Target, a DUF4825 domain-containing protein from Filifactor alocis: MKYLRQRIYCVSMILMALIYFAGCNRTEISELQEDDALTQYHTEYVGDSTKVIQITSKQSYPPGYSYDHIAIESKEEPYGLTVYLTVEGADDDSKKKLKENANVTFELIGNLESIKYIDARTAEEIASFTRES

Starting binder, a nanobody (VHH): QVQLQESGGGLVQPGGSLRLSCIASGRTDGILAMGWFRQVPGKERTFVSGIRWNIGTTYYVNSVKGRFTISRDRAKNTVYLQMNSLKPEDTAVYYCAAKKFNEKSNYWGQGTQVTVSS

This is the structural model for those sequences.
């Protein structure tokens, strides 16, 4: 019953979108959908720790990872962020999907230049990324 | 309040090239994306190309893929559209647009005319 209601909503939204977007190209800087609840936490500054915590803690991480805490490297440029994750059976496919999390974070934090994902239990680096300008 | 100023439009022959520029000024913090739309008289404004400001992901309408290239310089608050292999059907007023985080409406420039003679 729950997934049937969900399917009905998805079909309705798709049909409404198709009808409205018969001329959809006319408004399509909006191809950049702002449908993510995280955009309310956008900040230009990685030092805005309240918003940075909201951005990182509220993301959905790939299977086998869950949010633990962050550290902000804002003493000197280029500014960095370390996200500590609890690791429970993550595989190589899950590790590669962290790039998607990093891109969300780079989009929402204007002056952030690098992100490091670290296993909270072992202190080993899972992945790291830089902003491409 | 963001102000957008386009430049680089003009008259060119089919197969020619133009480069459009758009400078954003005013309150330019929090730009999510910038891009280009075009409008032919009597028709609605249509999307041409866009770029996500912070991450550089690019988007194109199918009719311009391989001919047009969008780019940006974040330090200069400027978006560019390189238009190659121009066709008469590309004739339009080209508008720069910007979308900011947490705002529903785009900001628009005044437009620049591109005319490709047939």
């Amino acid at each position: 019953m729950k997934y049937l209601r969900q399917r009905i909503y998805c079909v309705s939204m798709i049909l409404m979108a198709l009808i409205y977007f018969a001329g959809c190209n006319r408004t399509e800087i909006s191809e950049l959908q702002e449908d993510d609840a995280l955009t309310q936490y956008h900040t230009e500054y990685v030092g805005d720790s309240t918003k940075v915590i909201q951005i990182t803690s509220k993301q959905s991480y790939p299977p086998g990872y869950s949010y633990d805490h962050i550290a902000i490297e804002s003493k000197e440029e280029p500014y960095g962020l370390t996200v500590y994750l609890t690791v429970e059976g993550a595989d190589d496919d899950s590790k590669k999907k962290l790039k998607e999390n990093a891109n969300v974070t780079f989009e929402l934090i204007g002056n952030l230049e690098s992100i490091k994902y670290i296993d909270a239990r072992t202190a080993e680096e899972i992945a790291s990324f830089t902003r491409e300008s | 309040q963001v102000q957008l100023q386009e430049s680089g439009g003009g008259l060119v022959q089919p197969g020619g090239s133009l480069r459009l520029s758009c400078i954003a000024s005013g309150r330019t913090d929090g730009i999510l994306a910038m891009g280009w739309f075009r409008q032919v008289p009597g028709k609605e404004r249509t999307f041409v190309s866009g770029i996500r400001w912070n991450i550089g992901t690019t988007y194109y309408v199918n009719s311009v893929k391989g001919r047009f290239t969008i780019s940006r310089d974040r330090a200069k608050n400027t978006v560019y559209l390189q238009m190659n292999s121009l066709k008469p059907e590309d004739t339009a007023v080209y508008y720069c647009a910007a979308k900011k985080f947490n705002e529903k409406s785009n900001y628009w420039g005044q437009g620049t005319q591109v005319t490709v003679s047939s």

The site combined helical target residues, including E28, I29, L32, T39, F106, E107 and L108, with loop residues such as H42 and E44. The starting binder met it with all three CDR loops and part of its framework. Numbering is sequential along each chain, not by an antibody scheme.

All structures and all effects on binding were computed, not measured. Each variant edited the binder's parent sequence, meaning the best design up to that point.

## Variant 1: I55W

Binding was evaluated for I55W, which was predicted to hurt it badly. In CDR2, I55 had rested against target F106 and E107. With tryptophan, no reliable complex emerged, possibly because the large ring did not fit where the compact isoleucine had.

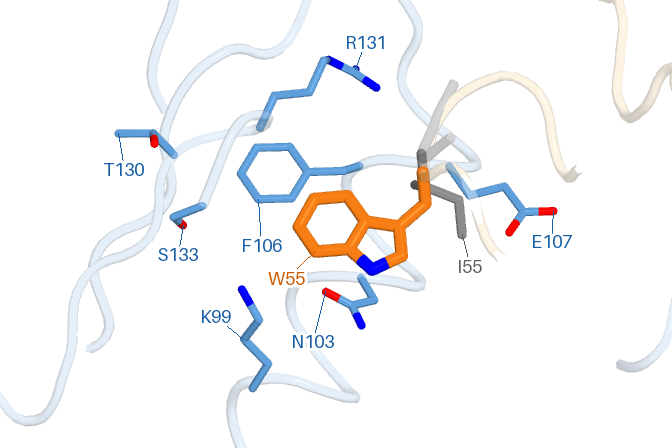
I55W near target N103, F106 and E107, with the old side chain gray, the new one orange and target residues blue. These views use one predicted model apiece and draw its polar contacts as dashes; only those that persist from model to model count as bonds in the text.

## Variant 2: R52E

With R52E, binding was expected to fall sharply relative to the parent sequence. R52, in CDR2, had touched target L32 and formed a salt bridge with target E107. The variant could not be placed with confidence. Reversing the charge presumably turned an attraction to E107 into repulsion.

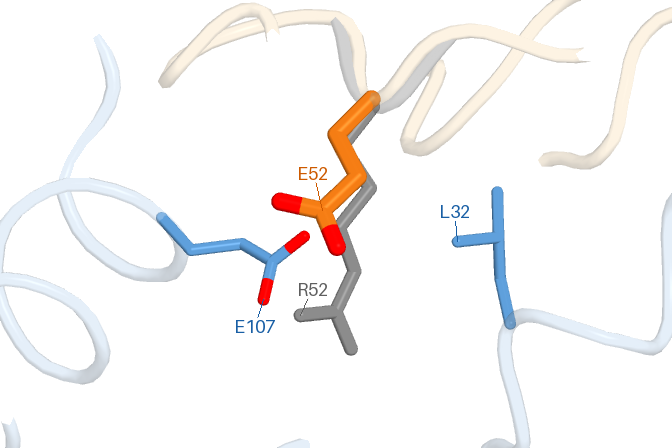
R52E, laid onto the earlier pose, with target L32 and E107.

## Variant 3: I55N

Against the parent sequence, I55N lost heavily on predicted affinity. The asparagine hydrogen-bonded to the backbone of target N103 but gave up the packing on target F106 and E107. The binder shifted, and its L32 left target E107. A polar bond was apparently a poor substitute for a nonpolar fit.

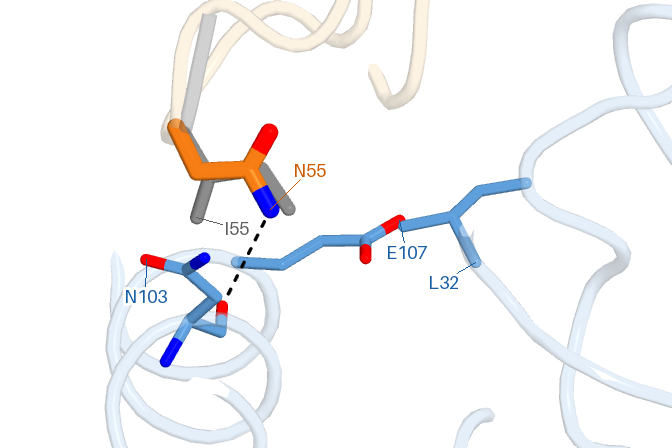
I55N with target L32, N103 and E107, the old binder laid onto the new pose.

## Variant 4: F101A

In the modelling, F101A bound far less favorably than the parent sequence. From CDR3, F101 had lain against target T39, H42, E107 and L108, spanning separate stretches of the chain. Alanine left the placement uncertain, suggesting that the ring was an anchor a methyl group could not replace.

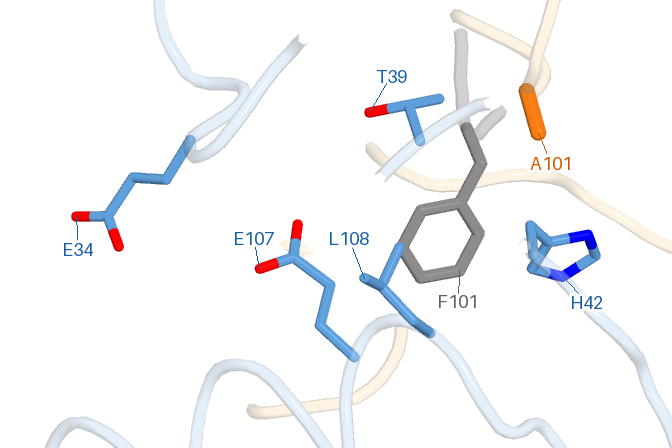
F101A with target T39, H42, E107 and L108.

## Variant 5: F101R

Introduced into the parent sequence, F101R produced a large predicted loss in binding. Arginine offered bulk and a positive charge near target E107, yet no dependable pose resulted. Taken with the alanine variant, this suggested that the position needed a broad hydrophobic face.

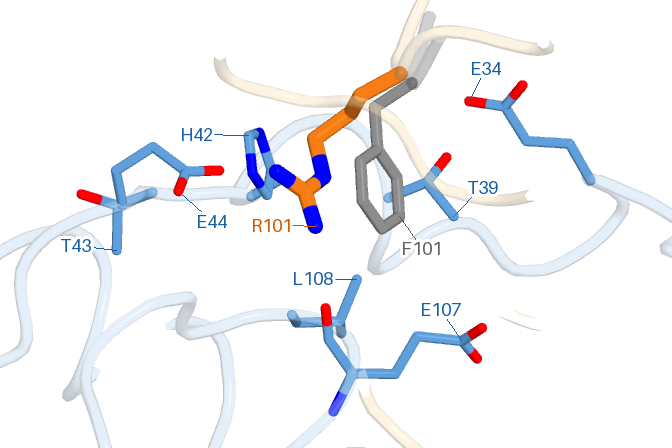
F101R, laid onto the earlier pose, with target T39, H42, E107 and L108.

## Variant 6: Y59Q and E103P

Y59Q and E103P were evaluated together and greatly hurt predicted binding. Y59, in CDR2, had leaned on target L32, while E103, in CDR3, had no stable target contact. The modelled complex became unreliable. Losing the aromatic ring or constraining the loop with proline could each have been responsible.

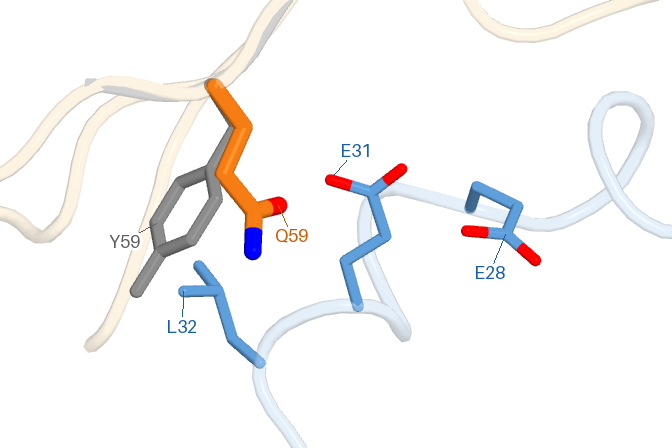
Y59Q, laid onto the earlier pose, with target E28, E31 and L32.

## Variant 7: R52K

With R52K, binding was expected to stay about level, and the edit was not kept. Lysine preserved the salt bridge to target E107, although it no longer touched target L32, the pose moved and binder L32 lost contact with E107. Positive charge seemed to matter more here than arginine's particular shape.

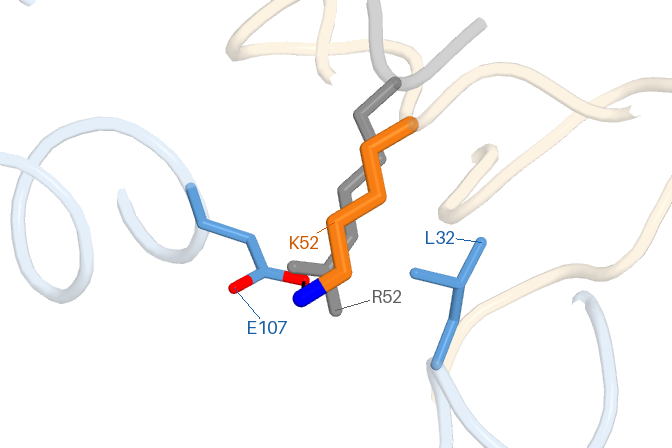
R52K with target L32 and E107.

## Variant 8: G50R

Against the parent sequence, G50R won on predicted affinity. This CDR2 glycine had made no lasting contact, whereas arginine lay against target L32 and Q33 and hydrogen-bonded to Q33. As the pose shifted, binder A33 reached target Q33, and framework F37 reached target S30 and L32. The long side chain probably filled unused space while supplying a polar partner. G50R joined the parent sequence.

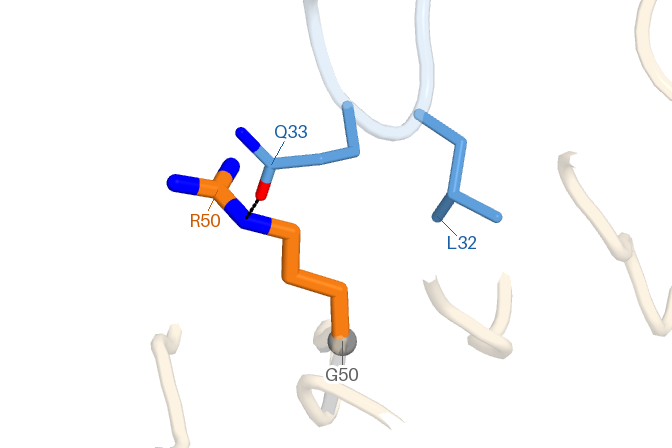
G50R with target L32 and Q33, the old binder laid onto the new pose.

## Variant 9: D29V

In the modelling, D29V bound about as favorably as the parent sequence and was not adopted. Valine at this CDR1 position touched target E44, as aspartate had. Backbone hydrogen bonds between binder G30 and target E44 and between binder N106 and target S30 disappeared, as did the contact of binder F37 with S30. Removing an acid from beside E44 may have offset those losses.

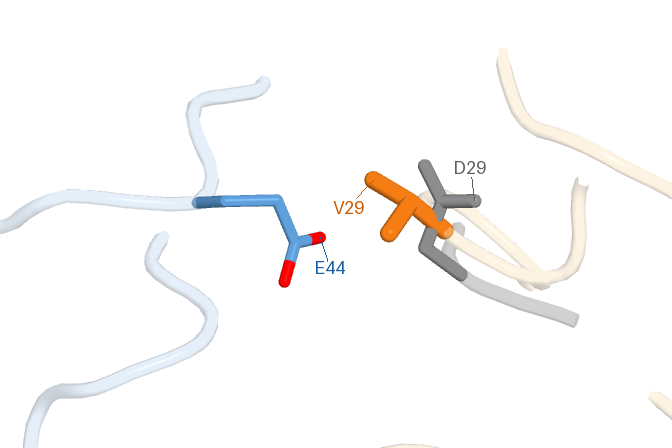
D29V with target E44.

## Variant 10: D29N and I55Y

Introduced together, D29N and I55Y produced a large drop in predicted binding. N29 only grazed target E44. Y55 touched and hydrogen-bonded to target N103 instead of resting on target F106 and E107. Binder N102 gained target Q40, but binder L32, F37 and R52 lost packing on target E107, S30 and Q33, respectively. The tyrosine's behavior recalled I55N, though neither edit was tested alone.

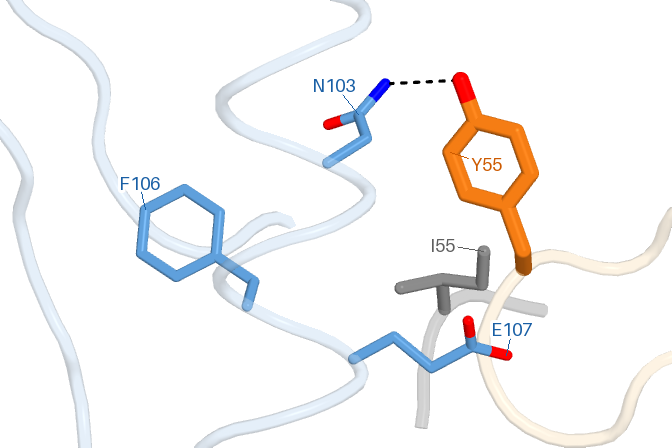
I55Y with target N103, F106 and E107.

## Variant 11: A33F

Binding was evaluated for A33F, which was predicted to weaken it greatly. In CDR1, A33 had sat against target L32 and Q33, and phenylalanine kept only L32. The binder moved, its F37 traded target S30 for E28, and target Q33 lost both the hydrogen bond from binder R50 and the contact with binder L32. The ring was probably too large for this close approach.

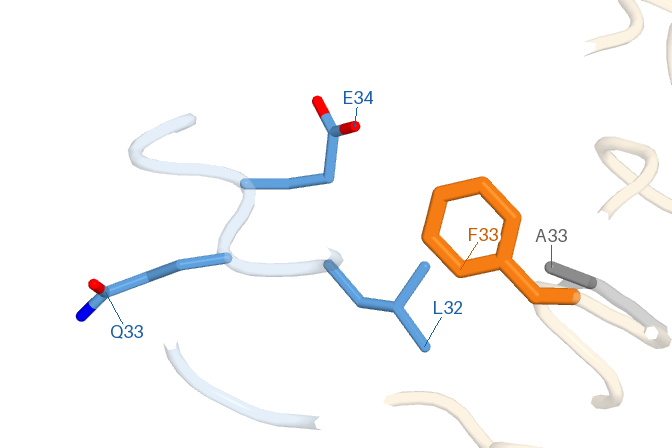
A33F with target L32, Q33 and E34.

## Variant 12: D29L and N106V

With D29L and N106V, binding was expected to increase, and both entered the parent sequence. L29 stayed against target E44. In CDR3, V106 exchanged a hydrogen bond to the backbone of target S30 for packing on target I29 and L32, a sensible match of nonpolar side chains.

Framework F37 and W108 gained target E28, and framework F47 gained target E31, while F37 left target S30 and binder R50 stopped packing on target Q33. The gain could not be assigned to either edit alone.

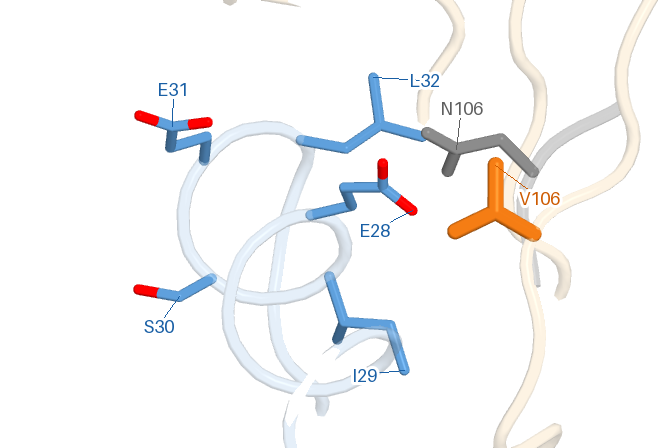
N106V with target I29, S30 and L32.

## Variant 13: R52N

Against the parent sequence, R52N lost by a wide margin on predicted affinity. R52 had by then been lying against target Q33 while still pairing with target E107. The short, neutral asparagine gave no trustworthy pose. Together with the glutamate and lysine variants, this pointed to a need for a long, positive side chain.

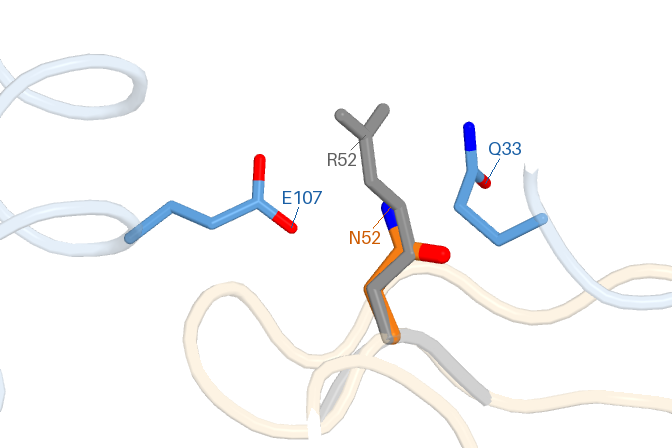
R52N, laid onto the earlier pose, with target Q33 and E107.

## Variant 14: A97K

In the modelling, A97K bound less favorably than the parent sequence. At the base of CDR3, A97 had touched target L32, but lysine found no consistent partner. The pose shifted, separating binder L32 from target Q33, binder F37 from target E28 and binder F47 from target E31. A long, charged side chain probably suited this snug, nonpolar spot poorly.

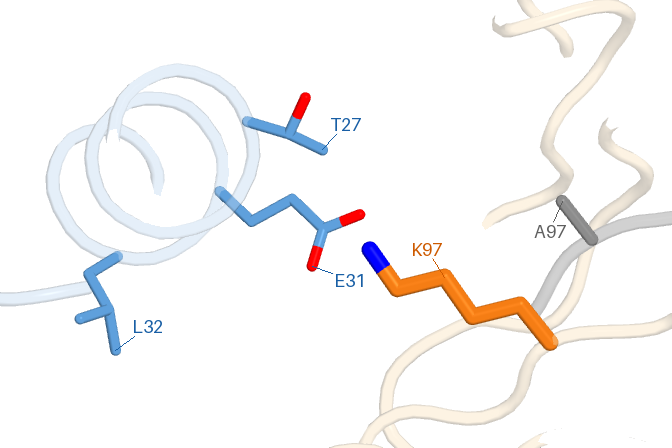
A97K with target T27, E31 and L32.

## Variant 15: M34I

Introduced into the parent sequence, M34I produced a predicted gain in binding and was carried forward. Both residues at this CDR1 position merely brushed target L32, so direct contact did not explain the result. Binder F37 gained target E31 and binder I55 gained target N103, while binder V106 lost target I29. The effect may have been indirect, through the seating of the loop.

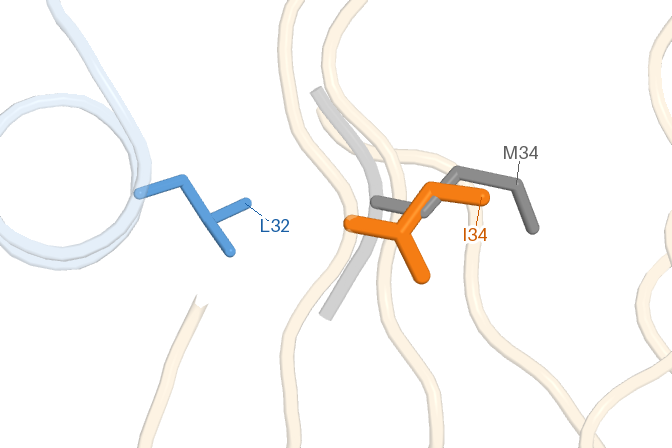
M34I with target L32.

## Variant 16: K99R

Binding was evaluated for K99R, which was predicted to hurt it, so lysine stayed. Like K99, the CDR3 arginine lay on target I29 and L32 and formed a salt bridge with target D35. It added a hydrogen bond to the backbone of target Q33, but nearby binder N102 lost hydrogen bonds to target D35 and T39. The wider side chain may have disturbed the rest of the loop.

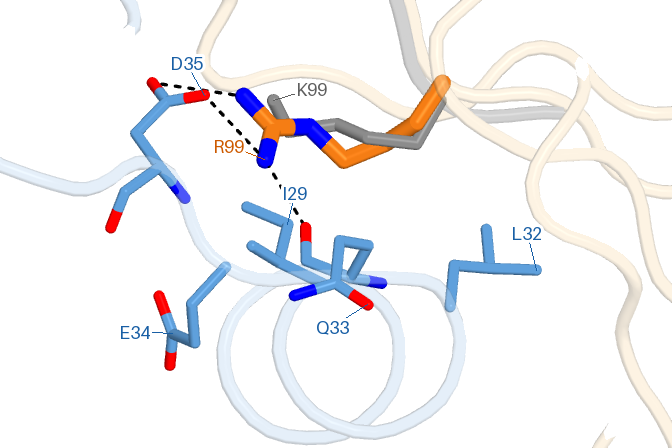
K99R with target I29, L32, Q33 and D35.

## The best design

The best design carried D29L, M34I, G50R and N106V. It was predicted to bind far better than the start, with a confidently modelled interface.

Its sequence: QVQLQESGGGLVQPGGSLRLSCIASGRTLGILAIGWFRQVPGKERTFVSRIRWNIGTTYYVNSVKGRFTISRDRAKNTVYLQMNSLKPEDTAVYYCAAKKFNEKSVYWGQGTQVTVSS

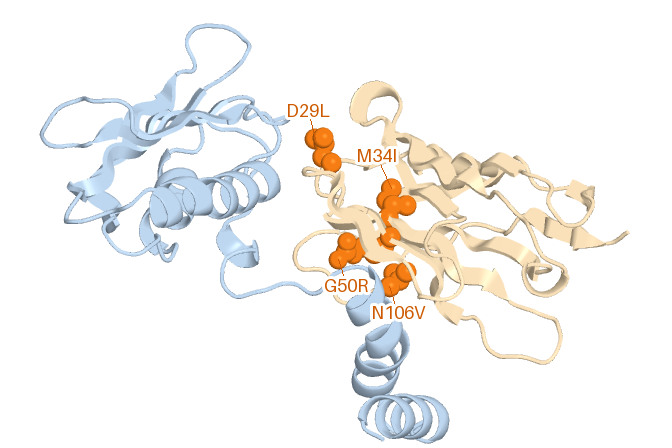
The whole final complex, with the target pale blue, the binder pale orange and the side chains that differ from the start as orange spheres.

## What the target wanted

Around target E107, the predictions favored an aromatic ring at binder 101, a compact hydrophobic side chain at 55 and a long positive one, arginine or lysine, at 52. Around target L32 and Q33, they favored arginine at binder 50 and small residues at 33 and 97. Lysine was preferred at 99, pairing with target D35 and leaving the hydrogen bonds of binder N102 intact. Isoleucine was favored at 34, and leucine at 29 and valine at 106 as a pair. Framework F37, F47 and W108 covered the target helix around E28 and E31, but were never varied.

The predictions argued against shrinking or charging binder 101, removing the positive charge at 52, putting a polar or bulky aromatic residue at 55, and enlarging 33 or 97. A new hydrogen bond was not favored when it came at the cost of established packing or neighboring bonds.